# Recognition of an Actinomycetes Flavin Reductase by a Minibinder

The target was a flavin reductase from Actinomycetes: MTTLRDVRDTRVLRDAYGCFPSGVAAVCGLVDGSPVGMAVSSFTSVSLTPALVSVCLRNSSATWDRLSRLPRLGVSVLAEHQDGVCRQLSRGGPDGRFHGLGWRRSDAGAVFVGGAAAWFDCSVFALLPGGDHTVALLEVHGLSRDQDRSPLVFHGGLFRRLAPGAEVGRAAEAGRG

The starting design was a 65-residue minibinder: MEVLDINDIKDPQFRKDFLRMQKFVAQFEKIYGKDSEPAKRQARYFRLLDRLAKKGKDFLGYVLS

Predicted complex (target, then binder):
Amino acid sequence: MTTLRDVRDTRVLRDAYGCFPSGVAAVCGLVDGSPVGMAVSSFTSVSLTPALVSVCLRNSSATWDRLSRLPRLGVSVLAEHQDGVCRQLSRGGPDGRFHGLGWRRSDAGAVFVGGAAAWFDCSVFALLPGGDHTVALLEVHGLSRDQDRSPLVFHGGLFRRLAPGAEVGRAAEAGRG
Amino acid sequence: MEVLDINDIKDPQFRKDFLRMQKFVAQFEKIYGKDSEPAKRQARYFRLLDRLAKKGKDFLGYVLS
């Protein structure tokens, strides 16, 4: 371990944060009959009982301001070929982000991106301050997954894919935490 | 419930966080209703923050006076 560095340089922070590989999730809902969504790399499982996940959203995000008010949100874990979806959900103003994008909705208004590896039907459980972000705890009411879809990975500031056939071992039952 | 006066919170970042939690409670109450479980849960989180702010104010006021 080398000498620890100062955290005041956000480039240093961002580079260090990028050493931890993440998935990419789309957080989406229905506003006045139209889909609204944004992409995040901060999805994390939190609790089994109750079923909770978390995402972290910039406080300045107009898209999150709209989404946080909705009674239901869909979370789509993006698949390895969906880096374009991530870029599309991150461009410009929040309107028009779904043009040409396959999506569907639940009766309650959760919006799901087609072709993803997994989908979570959520409501906002709690909102907590996280500095320049908000930590949103989302309660999971239902889920689906596509076992044939590999996830999109974000690592080192790049979109990546899991290597085919690179399994190194199974997690033991006792390693559930 | 008596909410702490924001002007008594000296730390600017803590003051911002206090206001954000207060707004989150109002948002949940508007969306889900004041007596709903989501709104009551969000209000419990704010109540803990409010108690911590009050204890910090009382302690600092006592020590600094």
């Amino acid at each position: 371990m080398t000498t620890l560095r100062d955290v005041r340089d956000t480039r240093v922070l961002r580079d260090a944060y990028g050493c931890f590989p993440s998935g990419v999730a789309a957080v989406c809902g229905l506003v006045d009959g139209s889909p609204v969504g944004m992409a995040v790399s901060s999805f994390t499982s939190v609790s089994l009982t109750p079923a909770l996940v978390s995402v972290c959203l910039r406080n300045s995000s107009a898209t999150w301001d709209r989404l946080s008010r909705l009674p239901r949100l869909g979370v789509s874990v993006l698949a390895e070929h969906q880096d374009g979806v991530c870029r599309q959900l991150s461009r410009g103003g929040p309107d028009g982000r779904f043009h040409g994008l396959g999506w569907r909705r639940s009766d309650a208004g959760a919006v799901f991106v087609g072709g993803a590896a997994a989908w979570f039907d959520c409501s906002v459980f709690a909102l907590l301050p996280g500095g320049d972000h908000t930590v949103a705890l989302l309660e999971v009411h239902g889920l689906s997954r596509d076992q044939d879809r590999s996830p999109l990975v974000f690592h080192g500031g790049l979109f990546r894919r899991l290597a085919p056939g690179a399994e190194v071992g199974r997690a033991a039952e006792a390693g559930r935490g | 419930m008596e909410v702490l006066d924001i002007n008594d919170i000296k730390d600017p970042q803590f003051r911002k966080d206090f206001l954000r939690m207060q707004k989150f409670v109002a948002q949940f109450e508007k969306i889900y209703g004041k007596d709903s479980e989501p709104a009551k849960r969000q209000a419990r989180y704010f109540r803990l923050l409010d108690r911590l702010a009050k204890k910090g104010k009382d302690f600092l006021g006592y020590v600094l006076s």

All structures and binding outcomes described here were computed, and none was measured.

## The middle of helix 1

The mutant p.Phe14Asp + p.Phe24Tyr scored far above the starting design and became the current lead. The binder's Phe24 had rested against target Leu127, Leu128 and Thr134. Tyrosine kept the Leu127 and Thr134 contacts and added hydrogen bonds to target Trp64 and Thr134. Nearby, binder Lys23 gained a salt bridge with target Asp65, while binder Arg20 lost its hold on target Pro129, Gly131 and His133. Position 14 made no lasting contact in either form, so the new hydroxyl was the likelier cause, although it was not tested alone.

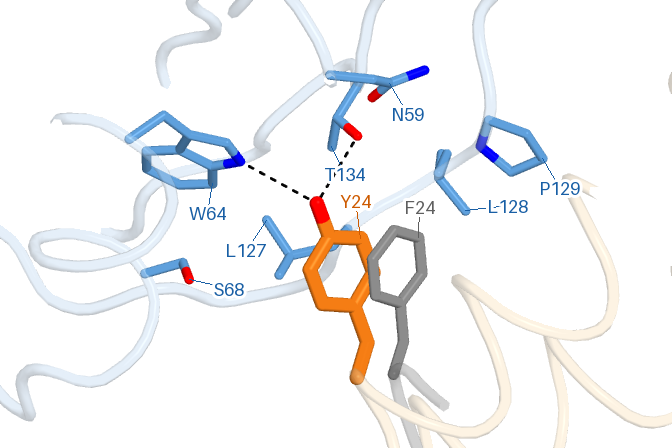
The p.Phe24Tyr site near target Trp64, Leu127 and Thr134, with the old side chain gray, the new one orange and target residues blue. The close-ups each come from a single predicted structure, whose polar contacts are dashed; the discussion ignores those that don't recur across predictions.

## Helix 2 and the target's strand

The combination p.Arg20His + p.Gln27Asp + p.Arg41Leu + p.Tyr45Val came out far behind the current lead in the prediction, with no reliable placement on the target. In the lead, binder Arg41 hydrogen-bonded to the backbone of target Phe125, which a leucine side chain cannot do, and binder Tyr45 covered target Ala126 and Leu128. The helix 1 mutations also disturbed residues touching target Asn59, Ser68 and Arg69, so no single cause stood out.

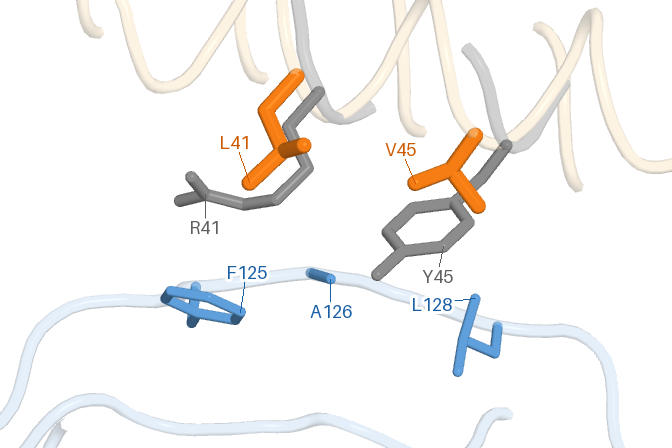
Mutations p.Tyr45Val + p.Arg41Leu laid onto the earlier design's pose, beside target Phe125, Ala126 and Leu128.

The pair p.Arg41Met + p.Gln42Arg was predicted to weaken binding greatly, and its pose was uncertain. The binder's Arg41 and Gln42 had hydrogen-bonded to the backbone of target Phe125 and Leu127, respectively. Backbone groups on an exposed strand need well-positioned polar partners. Methionine probably could not serve as one, and arginine may have been too long to stand in for glutamine.

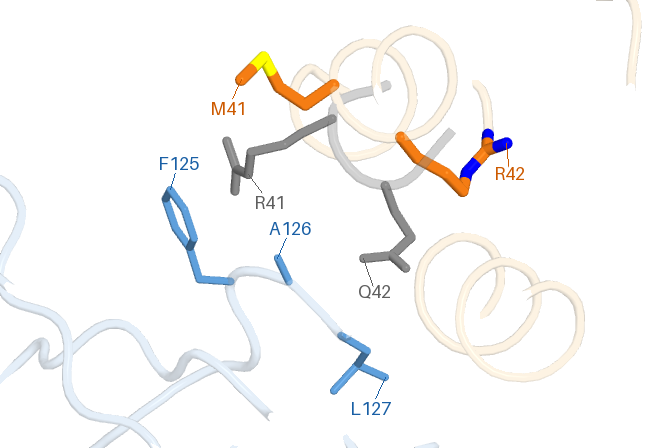
Mutations p.Arg41Met + p.Gln42Arg laid onto the earlier design's pose, along target Phe125, Ala126 and Leu127.

With p.Gln13Tyr + p.Gln42Ser, the design scored far below the current lead and could not be placed with confidence. Binder Gln13 had only grazed target Gly131, whereas Gln42 both bonded to and lay against target Leu127. Serine's shorter reach was therefore the more plausible explanation.

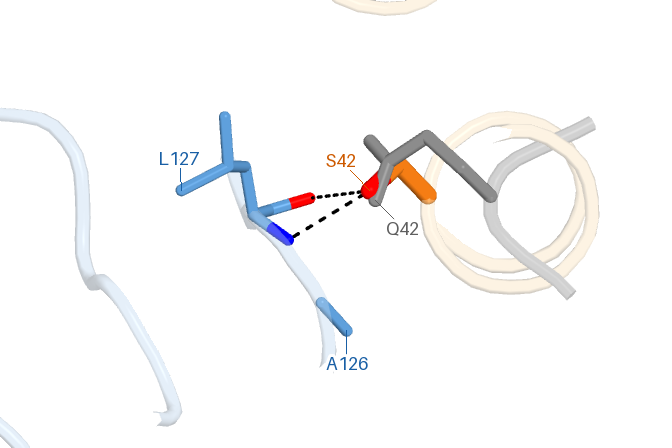
The p.Gln42Ser site beside target Ala126 and Leu127.

## Helix 1 along the target's helix and loops

The mutant p.Arg20Gln + p.Met21Phe + p.Gln27Met + p.Ile31Gln was predicted to be very harmful, yielding no dependable complex. In the current lead, these binder positions met target Asn59, Pro129, Ser68 and Arg69, and Arg69 and Pro71, in that order. Methionine could not reproduce the hydrogen bond from Gln27 to Ser68, but that was only one of several possible losses.

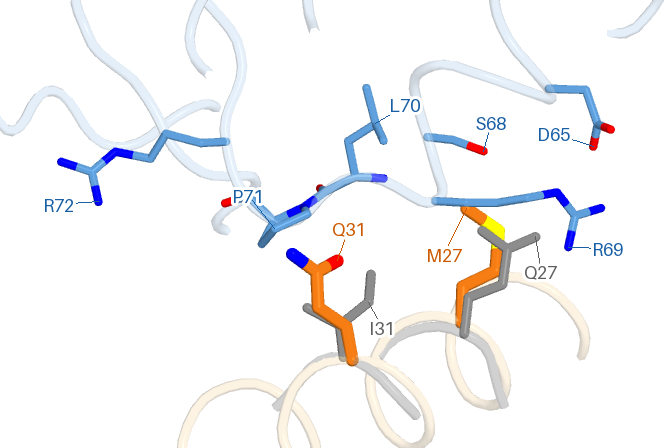
Mutations p.Ile31Gln + p.Gln27Met laid onto the earlier design's pose, near target Ser68, Arg69 and Pro71.

For p.Asp17Gln + p.Gln27His, the prediction fell far behind the current lead and left the binding mode unresolved. Binder Asp17 had touched target Pro129, and Gln27 had bonded to target Ser68 while leaning on Arg69. Histidine can form hydrogen bonds, but its rigid ring may not have matched the geometry of the flexible amide.

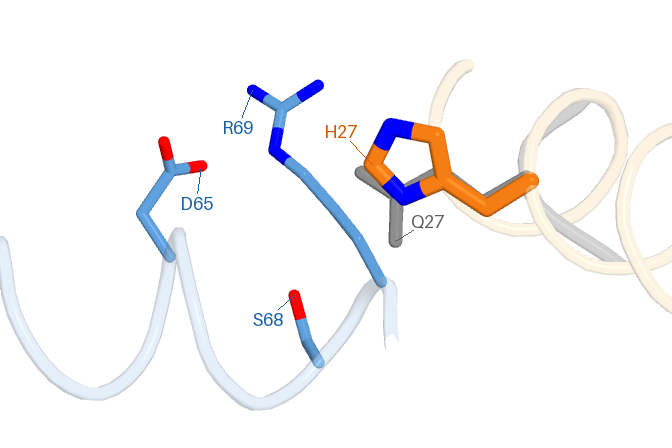
The p.Gln27His site facing target Asp65, Ser68 and Arg69.

The set p.Gln13Thr + p.Tyr24Thr + p.Arg41Leu + p.Tyr45Gln scored far below the current lead, without a trustworthy pose. Threonine retained a hydroxyl at binder position 24, but lacked the ring that had carried it toward target Trp64 and covered Leu127. Helix 2 also gave up the side chains that engaged target Phe125, Ala126 and Leu128, so both helices probably suffered.

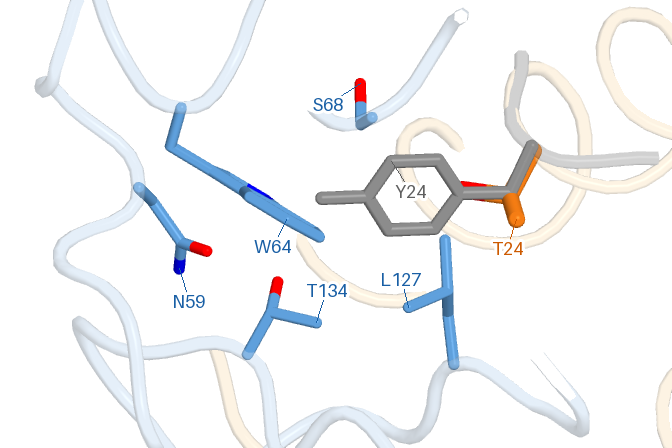
Mutation p.Tyr24Thr laid onto the earlier design's pose, near target Trp64, Leu127 and Thr134.

A large weakening of binding was predicted for p.Arg20Glu + p.Phe28Trp + p.Ile31Leu + p.Tyr32His, whose position on the target was unclear. Binder Phe28 had lain across the target strand from Val124 to Leu127, and Tyr32 had hydrogen-bonded to the Val124 backbone. Tryptophan may have crowded that site and histidine fallen short of it, though the charge reversal at position 20 or the reshaping of position 31 could also have mattered.

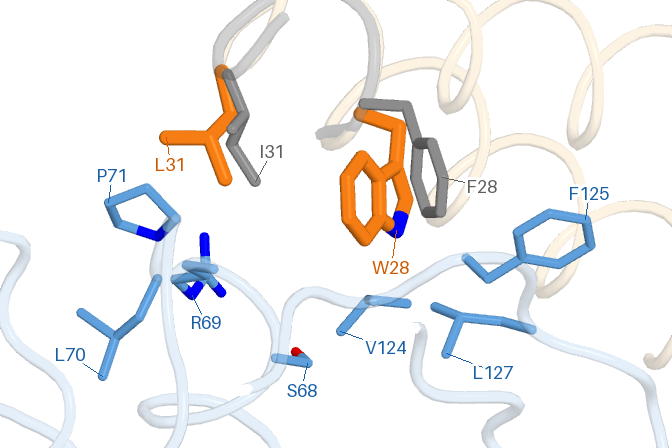
Mutations p.Phe28Trp + p.Ile31Leu near target Arg69, Pro71, Val124 and Leu127.

The mutant p.Arg20Gln + p.Lys23Arg + p.Tyr24Trp + p.Ile31Gln came out behind the current lead in the prediction. The binder's Trp24 spread over target Leu127, Leu128, Pro129 and Thr134 but lacked tyrosine's hydrogen bonds. Gln20 and Arg23 found no stable partners, forfeiting the target Asn59 contact and the Asp65 salt bridge. Binder Gln27 lost its bond to target Ser68, and Phe28 left Val124 and Phe125. Broader nonpolar coverage and a new bond from Gln31 to the target Arg69 backbone apparently did not compensate.

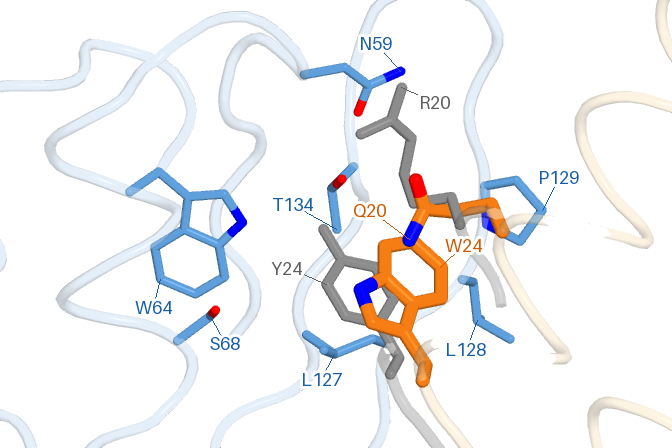
Mutations p.Tyr24Trp + p.Arg20Gln near target Asn59, Trp64, Leu127, Pro129 and Thr134.

Together, p.Gln13Glu + p.Phe28Asn + p.Ile31Val + p.Tyr45Asn were predicted to be strongly harmful. Binder Val31 preserved the contacts with target Arg69 and Pro71, and Glu13 lost only a marginal one. However, Asn28 merely brushed target Val124 and Leu127, and Asn45 scarcely reached Ala126 and Leu128. Trading aromatic rings for small polar groups probably left this hydrophobic surface poorly covered, despite new contacts from binder Met21 and Tyr32.

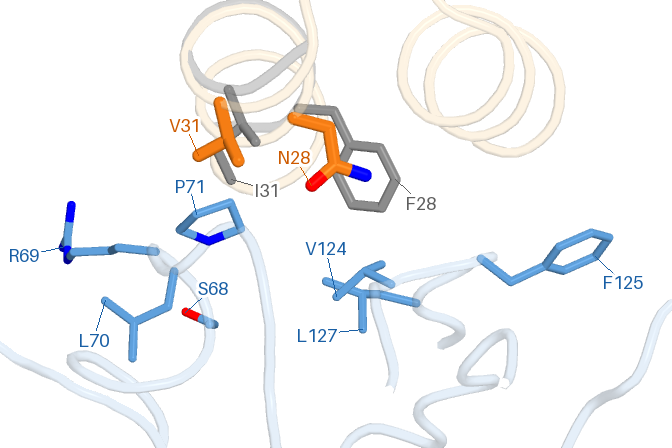
Mutations p.Ile31Val + p.Phe28Asn near target Arg69, Pro71, Val124 and Leu127.

## The flanks of the interface

The pair p.Ile31Thr + p.Tyr45Leu scored above the current lead and replaced it. Binder Thr31 stayed against target Pro71 and exchanged isoleucine's nonpolar contact with Arg69 for a hydrogen bond to that residue's backbone. Binder Leu45 gave up target Ala126 but held Leu128, and Tyr32 settled against target Pro71. Gln31 had made a similar backbone bond in a lower-scoring mutant, so the bond was no guarantee of improvement, and the credit could not be divided between the mutations.

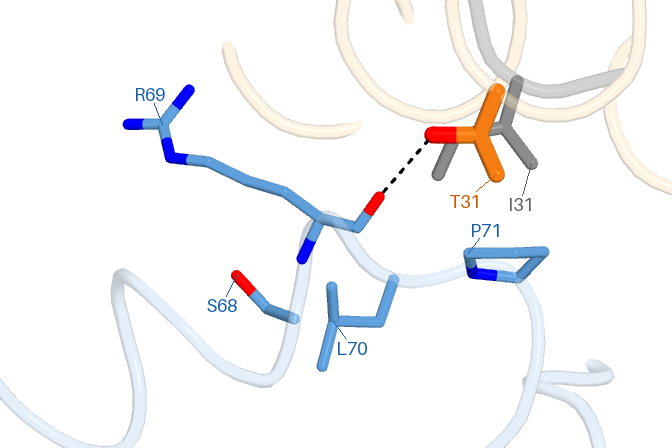
The p.Ile31Thr site beside target Ser68, Arg69, Leu70 and Pro71.

The combination p.Asp17Gln + p.Arg20Met + p.Phe28Ile + p.Pro38Lys was predicted to weaken binding severely and had no well-defined pose. Binder Asp17, Arg20 and Pro38 had made limited contact with target Pro129, Asn59 and Val124, respectively, while Phe28 spanned the strand. Isoleucine is hydrophobic but lacks a broad, flat face, making it a plausible, though unisolated, cause.

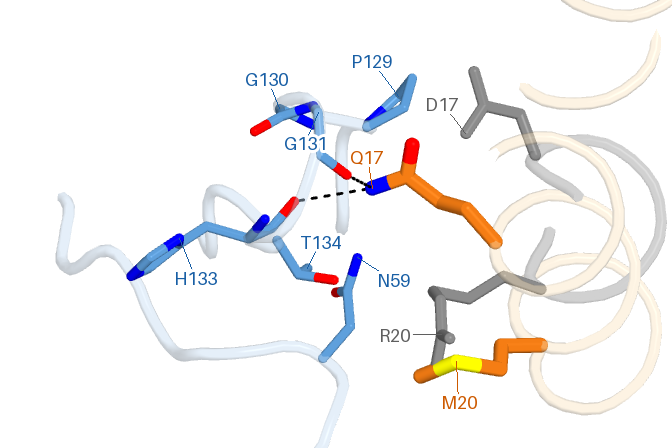
Mutations p.Asp17Gln + p.Arg20Met near target Asn59, Pro129, Gly131 and Thr134.

The mutant p.Pro38Ala + p.Leu49Phe + p.Asp50Tyr + p.Ser65Arg came out ahead in the prediction and was carried forward as the current lead. Binder Phe49 met target Pro129, as leucine had, and aromatic rings often stack well on proline. Binder Ala38 lightly touched target Val124 and Phe125, while binder positions 50 and 65 remained without steady partners. Binder Tyr32 gained a bond to the target Pro71 backbone and a contact with Ser123. These modest changes only partly explained the result.

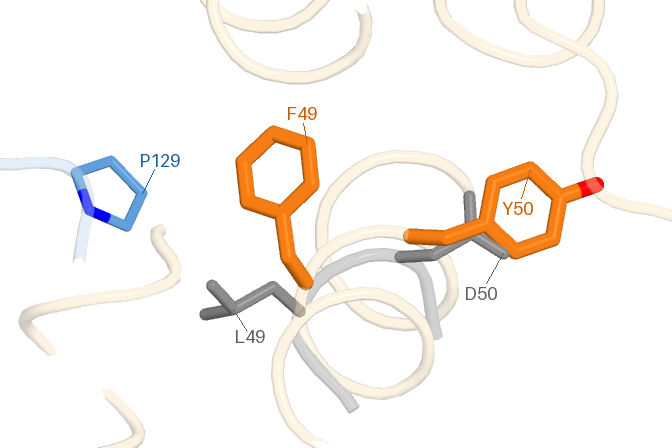
Mutations p.Leu49Phe + p.Asp50Tyr, with target Pro129.

With p.Leu45Lys + p.Leu60Glu, the design scored far below the current lead and lost its well-defined placement. The binder's Leu45 and Leu60, the latter on helix 3, had covered target Leu128 and Pro129. Charged groups are costly to strip of water, and these nonpolar partners probably offered nothing in return.

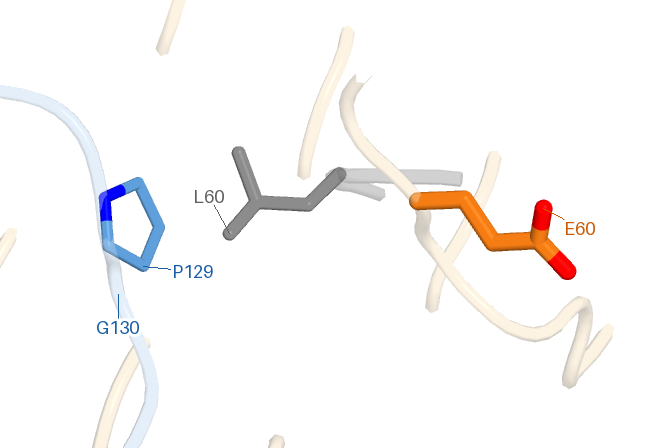
Mutation p.Leu60Glu laid onto the earlier design's pose, near target Pro129 and Gly130.

The set p.Met21Asp + p.Tyr24Asn + p.Gln27Asn + p.Gln42Val was predicted to be highly harmful, and no credible pose emerged. It put a charge where binder Met21 had met target Pro129, and shortened the side chains that bonded to target Trp64, Thr134, Ser68 and the Leu127 backbone. Lost reach probably contributed, as did valine's lack of a polar group.

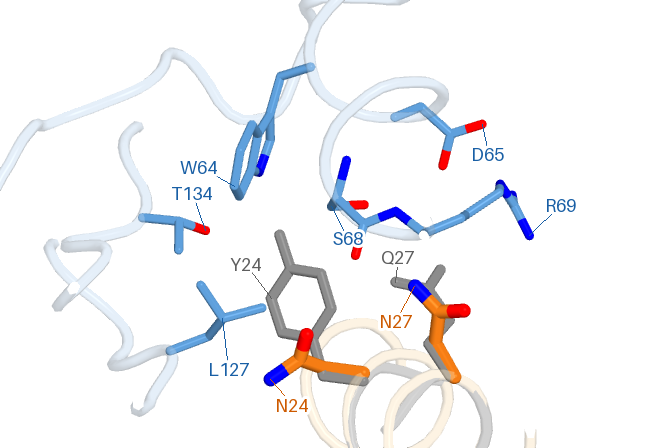
Mutations p.Tyr24Asn + p.Gln27Asn laid onto the earlier design's pose, near target Trp64, Ser68 and Thr134.

The mutant p.Asp17Asn + p.Arg20Leu + p.Met21Phe + p.Gln27Met came out far behind the current lead in the prediction. The binder's Asn17, Leu20 and Phe21 all gathered on target Pro129, while Phe49 lost contact with it and position 20 left target Asn59. Binder Met27 still lay against target Ser68 and Arg69, but without the hydrogen bond. The added nonpolar contact seemed a poor substitute for the interactions it displaced.

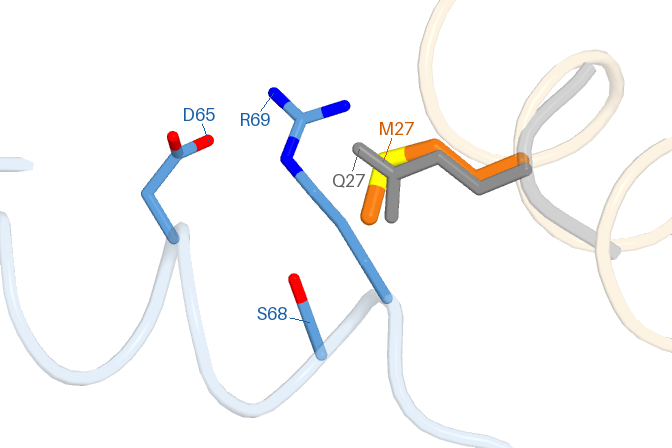
The p.Gln27Met site facing target Asp65, Ser68 and Arg69.

## The assembled interface

The best design combined p.Phe14Asp + p.Phe24Tyr + p.Ile31Thr + p.Pro38Ala + p.Tyr45Leu + p.Leu49Phe + p.Asp50Tyr + p.Ser65Arg. It scored far above the starting design, and its interface was predicted with confidence.

Its sequence was: MEVLDINDIKDPQDRKDFLRMQKYVAQFEKTYGKDSEAAKRQARLFRLFYRLAKKGKDFLGYVLR

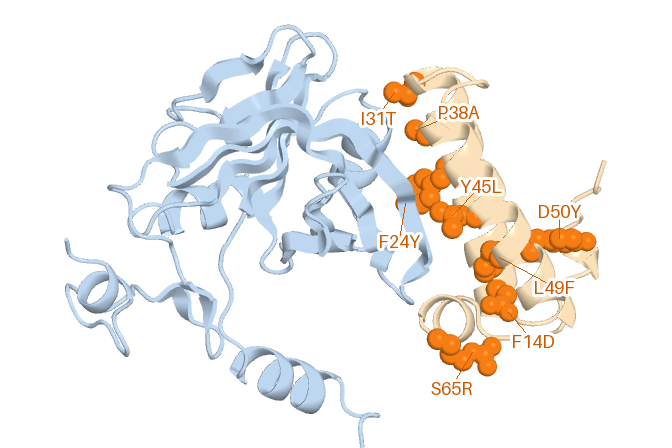
The whole final complex, with the target pale blue, the binder pale orange and side chains that differ from the start as orange spheres.

The predictions favored hydrophobic cover over the target from Val124 to Pro129, anchored by well-placed hydrogen bonds. Since every mutant carried several mutations, the preferences at individual positions remained inferences.

On binder helix 1, the predictions favored Tyr24, with its ring on target Leu127 and its hydroxyl toward Trp64 and Thr134, and Phe28 lying across the strand. Around them, binder Lys23 paired with target Asp65 despite the nearby positive Arg69, Gln27 bonded to Ser68, and Thr31 and Tyr32 engaged the backbone at Arg69, Pro71 and Val124. Binder Arg20 lay against target Asn59. On helix 2, the long polar side chains of Arg41 and Gln42 suited the backbone of target Phe125 and Leu127. Nonpolar residues at binder positions 21, 45, 49, 59 and 60 suited target Leu128 and Pro129.

The predictions disfavored mutants that replaced binder Arg20, Gln27, Arg41 or Gln42, changed the ring size at position 24 or 28, or put charged or small polar side chains against target Leu128 and Pro129.